Molecular recognition of a PAS/PAC sensor hybrid histidine kinase by a helical minibinder

The site on this bacterial protein sets a helix bearing methionine and phenylalanine beside a proline-containing loop and a short run of polar residues. The chemical problem was to cover nonpolar surface with a 72-residue binder while accommodating the charges and backbone groups around it. All structures were predictions, and every outcome was computed from their interfaces rather than measured.

Target sequence: MDKIQGHGERVLIVEGDQAVRQMALQMVRFLGYSVTAVASGEEAVSYLERNPTHLVMLDMHLNPGLNGCETYERVLAVRPGQPAIVVSACAEMGEVSRAMDLGVSHFVQKPFTIHELGSAIQAALAEGGQALNRW

Starting binder: MSEEERKKAFSDILIDYIKYLAAELKRMKKNGSSSKETRKIRRYLEEAIEELEETGLDSPDAKKVRKLVKSV

Folding the sequences together gives this model.
Amino acid sequence: MDKIQGHGERVLIVEGDQAVRQMALQMVRFLGYSVTAVASGEEAVSYLERNPTHLVMLDMHLNPGLNGCETYERVLAVRPGQPAIVVSACAEMGEVSRAMDLGVSHFVQKPFTIHELGSAIQAALAEGGQALNRW
Amino acid sequence: MSEEERKKAFSDILIDYIKYLAAELKRMKKNGSSSKETRKIRRYLEEAIEELEETGLDSPDAKKVRKLVKSV
Repeated sequence: MDKIQGHGERVLIVEGDQAVRQMALQMVRFLGYSVTAVASGEEAVSYLERNPTHLVMLDMHLNPGLNGCETYERVLAVRPGQPAIVVSACAEMGEVSRAMDLGVSHFVQKPFTIHELGSAIQAALAEGGQALNRW
Repeated sequence: MSEEERKKAFSDILIDYIKYLAAELKRMKKNGSSSKETRKIRRYLEEAIEELEETGLDSPDAKKVRKLVKSV
């Protein structure tokens, strides 16, 4: 646990399934992050228009409405270079590949453990710091 | 947060996680999923139970979730 502990970084969870969303919220909050969770891609884009966020945790399956890739494209339009990880079931690997091409740094497969989630978040935040160094 | 409070919080997360995994496994079995298709979720469920036991906490919720796991 100590190896994957956050330090208050702001994380936005985008997950349509209420049970998964609540579970992920509790996990990420326990890891020491400042967490907001929304149920749709549309809500995520609206939130990010007004609220800078260190990392977006994005479910690839966001039915109905925008899917995960469509959501991330719109996120990038309002927050260029927004660090993100994606969460997906095995059957969505083509969409995961598309998201990685768009700039998502890490993928977490469902079902996931708190350790898997924490490790992906840490790695993605470290890459975000590298982006700042290029500026 | 004290070490006891942090252990309790982790235990509560494990309990919710186990409930989620058990519900998902039940849904998959009801929908005709094979043992190959459920292998990962069954492994994670076993691991989560082991982690819960390692906390040493035996709350009413922990007892309920152990019973739930036996029923799936």

1. R6M + E51Y changed both of the binder's first two helices. R6, in the first, hydrogen-bonded to target Q5 and lay against F30, while E51, in the second, grazed target H115. The design underperformed the start by a wide margin in silico. No reliable binding mode emerged, and neither change could be blamed alone.

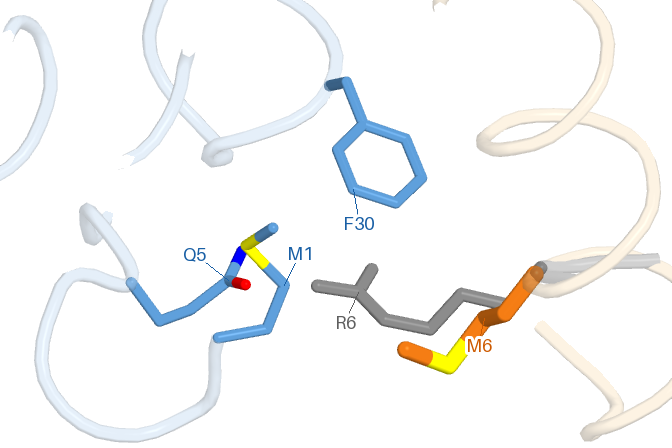
R6M near target M1, Q5 and F30, with the variant overlaid on the earlier pose, the old side chain gray, the new one orange and target residues blue. In every panel, a dashed line is a polar contact in that particular model; some don't hold up in repeat predictions, and the text doesn't count them.

2. F10A removed a first-helix ring that rested against target M1 and F30. In silico, this design underperformed badly. The binder could not be placed with confidence, suggesting that a methyl group left too little nonpolar surface to anchor this end of the helix.

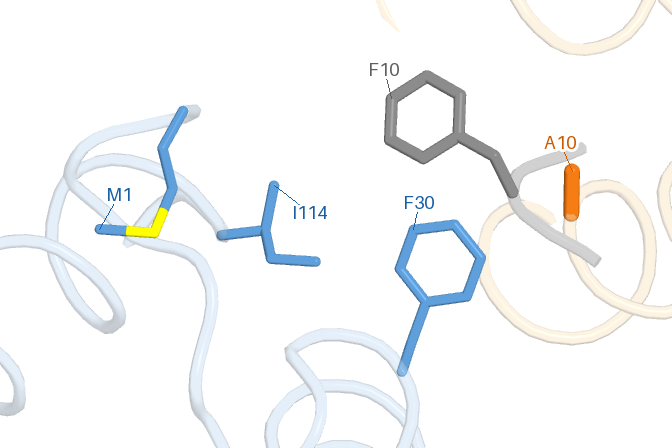
F10A with target M1, F30 and I114.

3. E51Q replaced the carboxylate at the fringe of target H115 with a neutral amide. The design underperformed the running best, still the starting sequence. Q51 made no persistent contact, and binder K40 lost touch with target P111. Since the side chains are similar in size, the negative charge probably mattered.

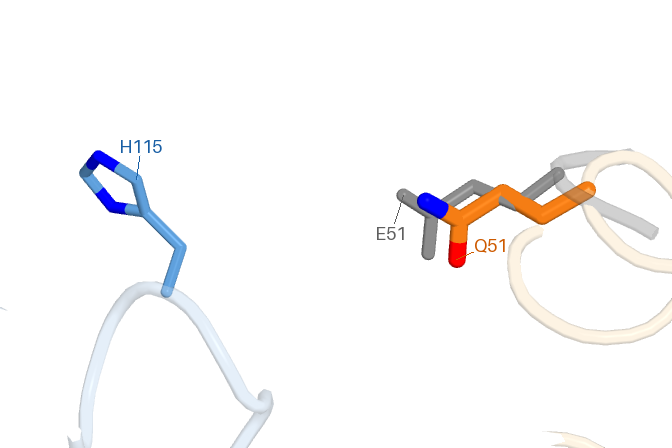
E51Q beside target H115.

4. I13M + E51R altered a first-helix isoleucine seated against target Q26, M27 and F30, along with the glutamate near H115. The pair underperformed in silico. M13 kept those neighbors and reached target I114, and binder Y20 gained target P111, but R51 found no lasting partner. Binder R6 lost its contacts and F10 left target M1, so the added reach may have come at the expense of the helix's seating.

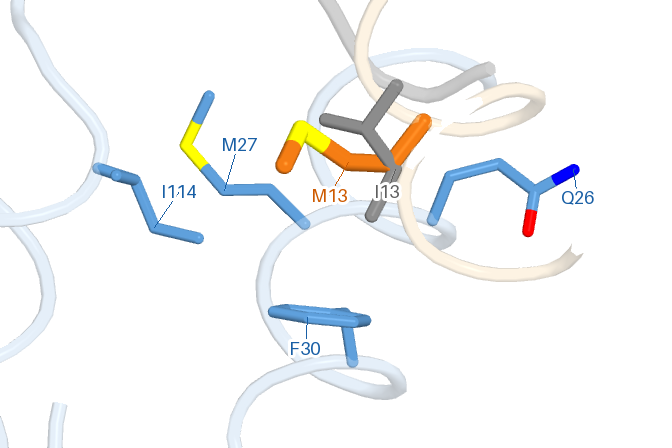
I13M with target Q26, M27, F30 and I114.

5. Y44D + L57I changed a second-helix tyrosine that covered target P111, F112, T113 and E116 and hydrogen-bonded to E116. Binder L57, in a loop, had no regular target contact. This design fell far short of the running best in silico. Neither new residue engaged the target, and binder Y17 lost its backbone hydrogen bond, although K40 formed a salt bridge with target E116. Trading a broad ring for a short acid near E116 was the likelier cause.

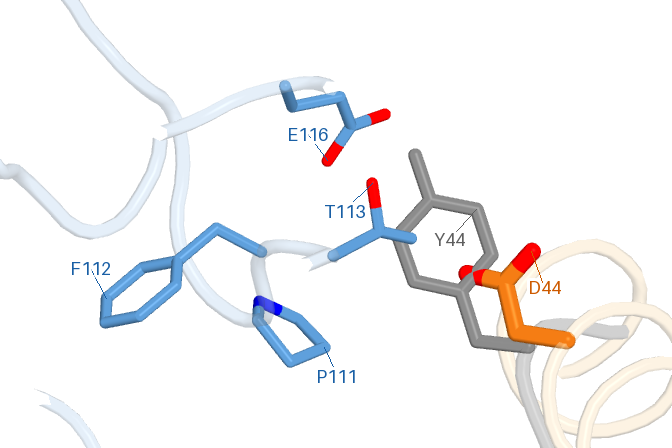
Y44D with target P111, F112, T113 and E116.

6. A9W + L21K changed two first-helix residues, A9 against target F30 and L21 against target P111. The result underperformed in silico. The binder adopted a different pose, with W9 against target M23, K110, P111 and F112 and hydrogen-bonded to the F112 backbone, while K21 bonded to target Q5. The large ring or the new charge may have been incompatible with the original fit.

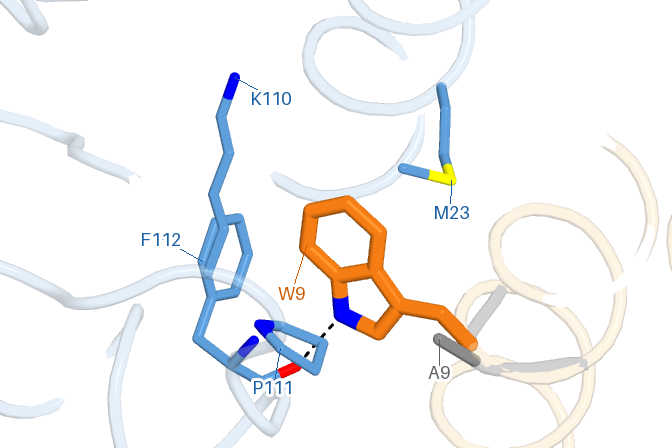
A9W with target M23, K110, P111 and F112, the old binder overlaid on the new pose.

7. I41H + Y44F replaced the second-helix isoleucine touching target P111 and removed the hydroxyl from the tyrosine bonded to E116. The design heavily underperformed the running best. H41 still met P111, and F44 still covered P111, F112 and T113, but contact with E116 was gone. A polar ring against proline, the missing bond, or both could have been responsible.

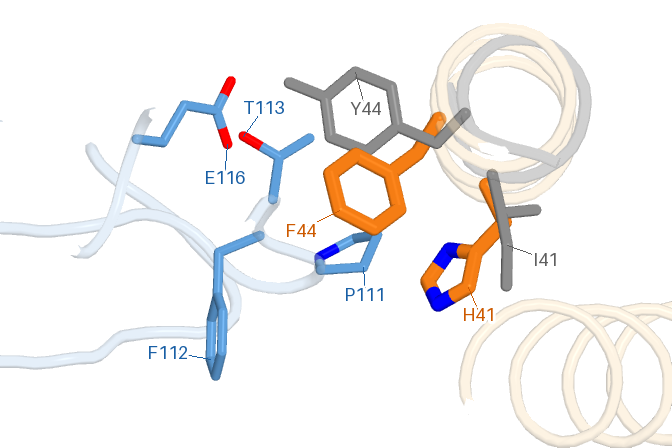
Y44F and I41H with target P111, F112, T113 and E116.

8. R6S + Y44R exchanged the arginine at target Q5 and F30 and the tyrosine spanning the P111 loop and E116. In silico, the combination underperformed. S6 only brushed F30, while R44 formed a salt bridge with E116 and a hydrogen bond to the P111 backbone. These polar links apparently did not repay what was lost at the two positions.

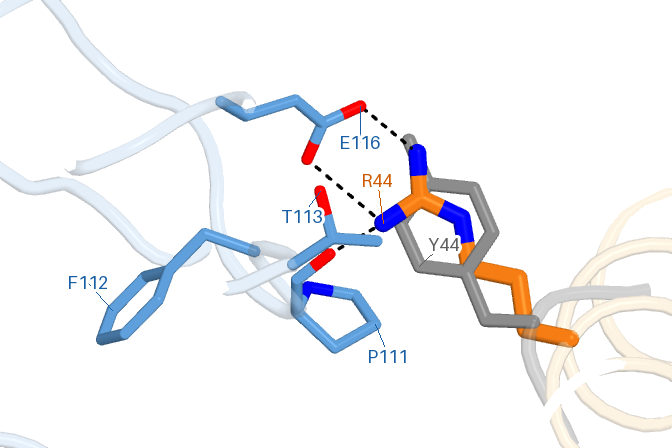
Y44R with target P111, F112, T113 and E116.

9. A9L + I13T enlarged the alanine against target F30 and shrank the isoleucine against Q26, M27 and F30. A large loss followed in silico, with no dependable pose. Leucine may have crowded F30, or threonine may have been too small and polar for the patch.

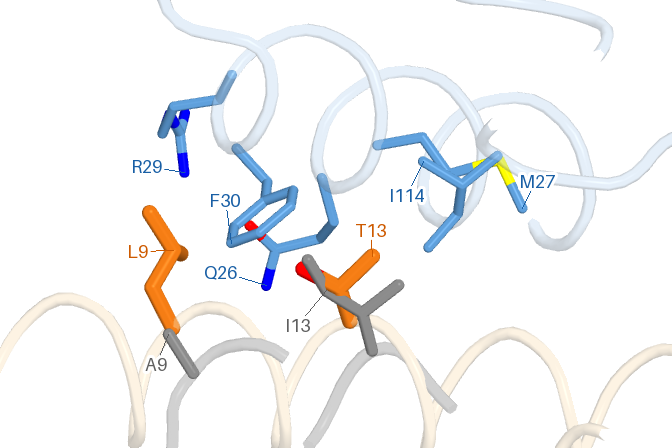
I13T and A9L with target Q26, M27, R29, F30 and I114.

10. A9E + Y17K put charges at two first-helix positions. A9 had touched target F30, and Y17 had lain against M23, M27 and F112, hydrogen-bonding to the F112 backbone. The design underperformed severely in silico. No trustworthy complex was predicted, so the contacts offered no explanation, though an acid beside F30 or a lysine at the loop could each have been a poor match.

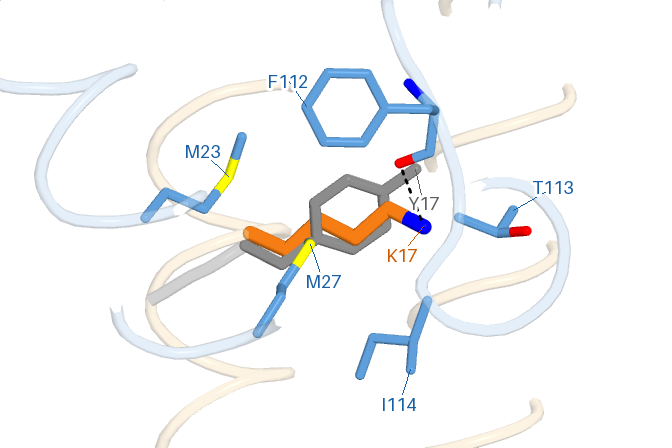
Y17K with target M23, M27, F112, T113 and I114.

11. D16L replaced a first-helix aspartate that had no stable target contact. This design outperformed the start in silico and became the running best. L16 lay against target Q22, M23 and Q26, and binder Y20 reached P111, although the R6 hydrogen bond and some second-helix contacts lapsed. Leucine probably extended the nonpolar face, and it also favors helices more than aspartate does.

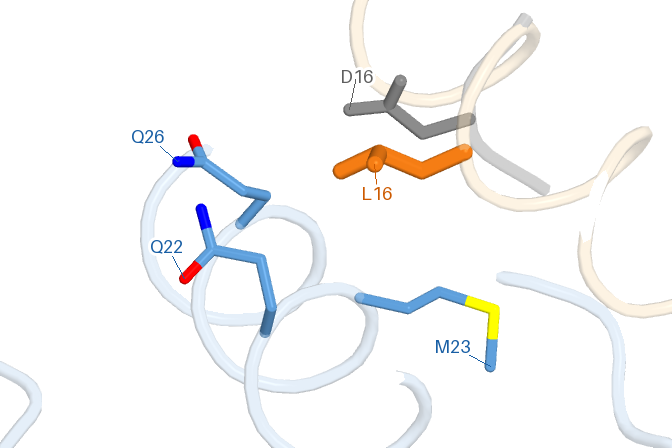
D16L with target Q22, M23 and Q26.

12. A9K + Y20A, made with L16 retained, changed the alanine at target F30 and a first-helix tyrosine spanning target V20, M23 and P111. It underperformed the running best by far. K9 still touched F30, but A20 scarcely reached M23. Loss of the ring bridging the target's helix and loop was the more evident cause, though lysine may have contributed.

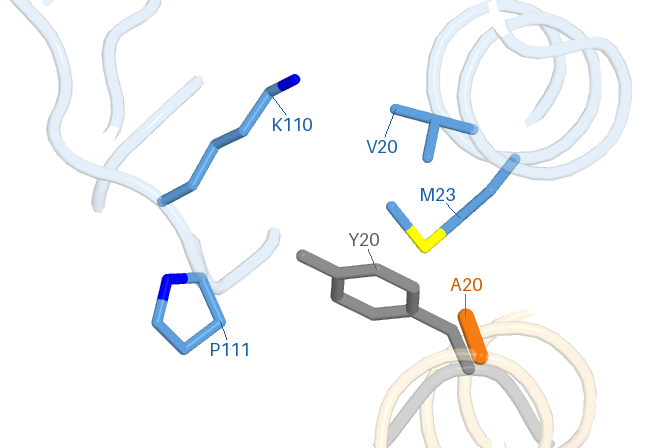
Y20A with target V20, M23, K110 and P111.

13. Y20W + K67E enlarged that same ring over target V20, M23 and P111 and reversed a third-helix charge with no regular target contact. The pair outperformed the running best in silico, and both changes were carried forward. W20 added target K110 and F112, and binder Y44 regained F112, while E67 stayed clear of the target. Broader aromatic coverage was a plausible reason, but an indirect effect of the charge was not excluded.

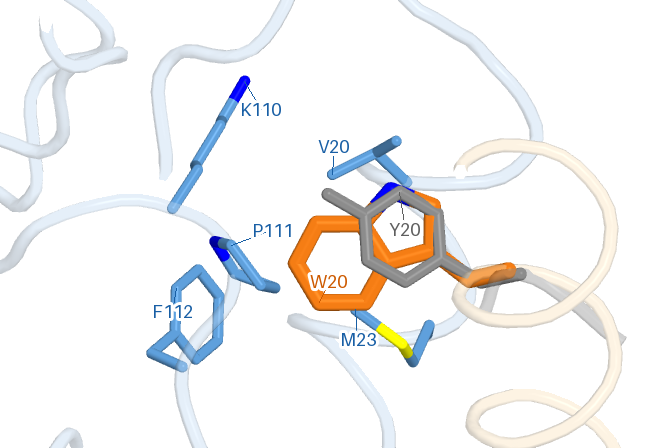
Y20W with target V20, M23, K110, P111 and F112.

14. Y17E + W20Y replaced the tyrosine that touched target M23, M27, F112 and T113 and bonded to the F112 backbone. It also reverted the tryptophan spanning target V20, M23 and K110 through F112. In silico, the design outperformed the running best and took its place. E17 lay against M27 and T113 and hydrogen-bonded to the I114 backbone, while Y20 gave up only K110. Binder E24 met target P111 and E51 bonded to H115, as Y44 withdrew from P111 and F112. The carboxylate may have suited an exposed backbone NH at the start of the target helix, something lysine could not accept a bond from, though the two changes were not separated.

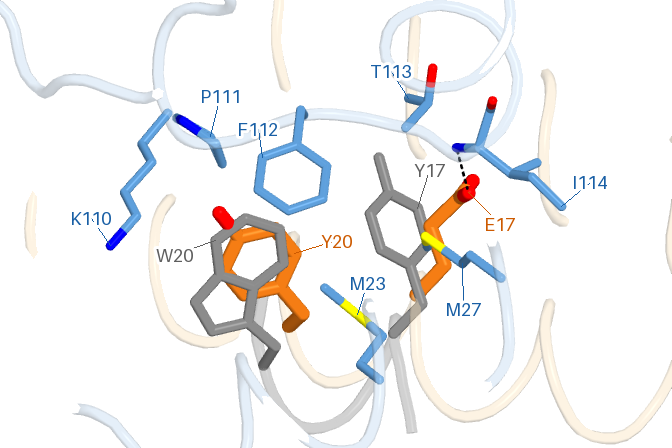
W20Y and Y17E with target M23, M27 and K110 through I114.

15. N31D added a charge at a first-helix position without lasting target contact. The design roughly matched the running best in silico and was not retained. D31 also stayed away from the target, which probably explained the indifference.

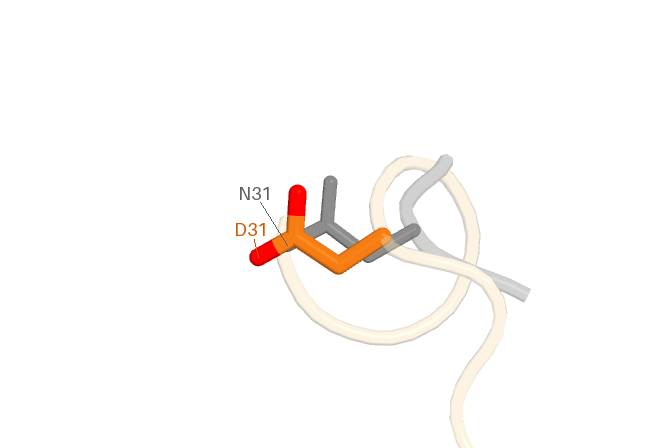
N31D, with no target residue close enough to be drawn.

16. I41W + E51H changed the isoleucine against target P111 and the glutamate now bonded to H115. This design underperformed in silico. W41 kept P111, bonded to its backbone and reached target Q109, whereas H51 lost H115. As in design 3, removing the acid may have been costly, although tryptophan's own effect remained unknown.

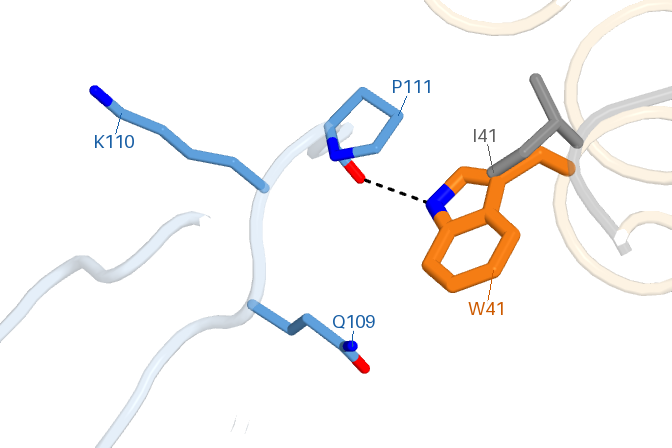
I41W with target Q109, K110 and P111.

17. Y44F removed the hydroxyl from the tyrosine that now touched target T113 and E116 and bonded to E116. It performed on a par with the running best, and Y44 was kept. F44 held both neighbors without the bond, suggesting that the hydroxyl was dispensable here. This cast suspicion on I41H in design 7, although the surrounding interface had since changed.

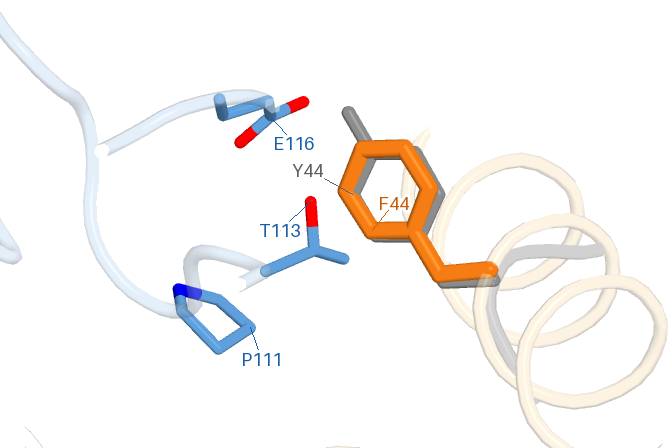
Y44F with target P111, T113 and E116.

Design 14 was the best overall, differing from the start by D16L + Y17E + K67E. It far outperformed the start in silico, and its interface was predicted with confidence.

Final binder: MSEEERKKAFSDILILEIKYLAAELKRMKKNGSSSKETRKIRRYLEEAIEELEETGLDSPDAKKVRELVKSV

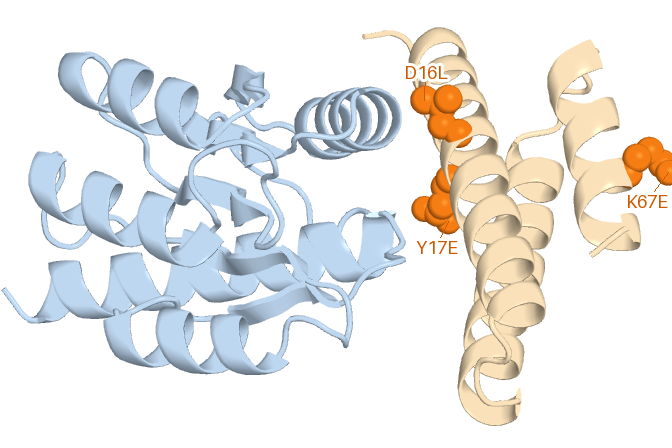
The final complex, with the target pale blue, the binder pale orange and side chains that differ from the start as orange spheres.

The predictions favored a largely nonpolar first-helix face, with binder F10 against target M1 and F30, I13 against M27 and F30, and L16 against M23. An aromatic ring at binder position 20 bridged target V20 and M23 to P111 and F112. Binder L21 and I41 also met P111, and a ring at position 44, with or without a hydroxyl, covered target T113 and E116. The favored polar contacts included binder E17 with the target I114 backbone, E51 with H115, and R6 with Q5.

The predictions argued against alanine at binder position 10 and against giving up the acid at 51. Designs that enlarged A9, replaced R6 or I41, or removed the ring at 20 or 44 also fared worse, though always alongside a second change. Extra hydrogen bonds or salt bridges did not by themselves improve predicted binding, and the modelled site was best served by continuous nonpolar coverage with acids placed at the start of the target's I114 helix.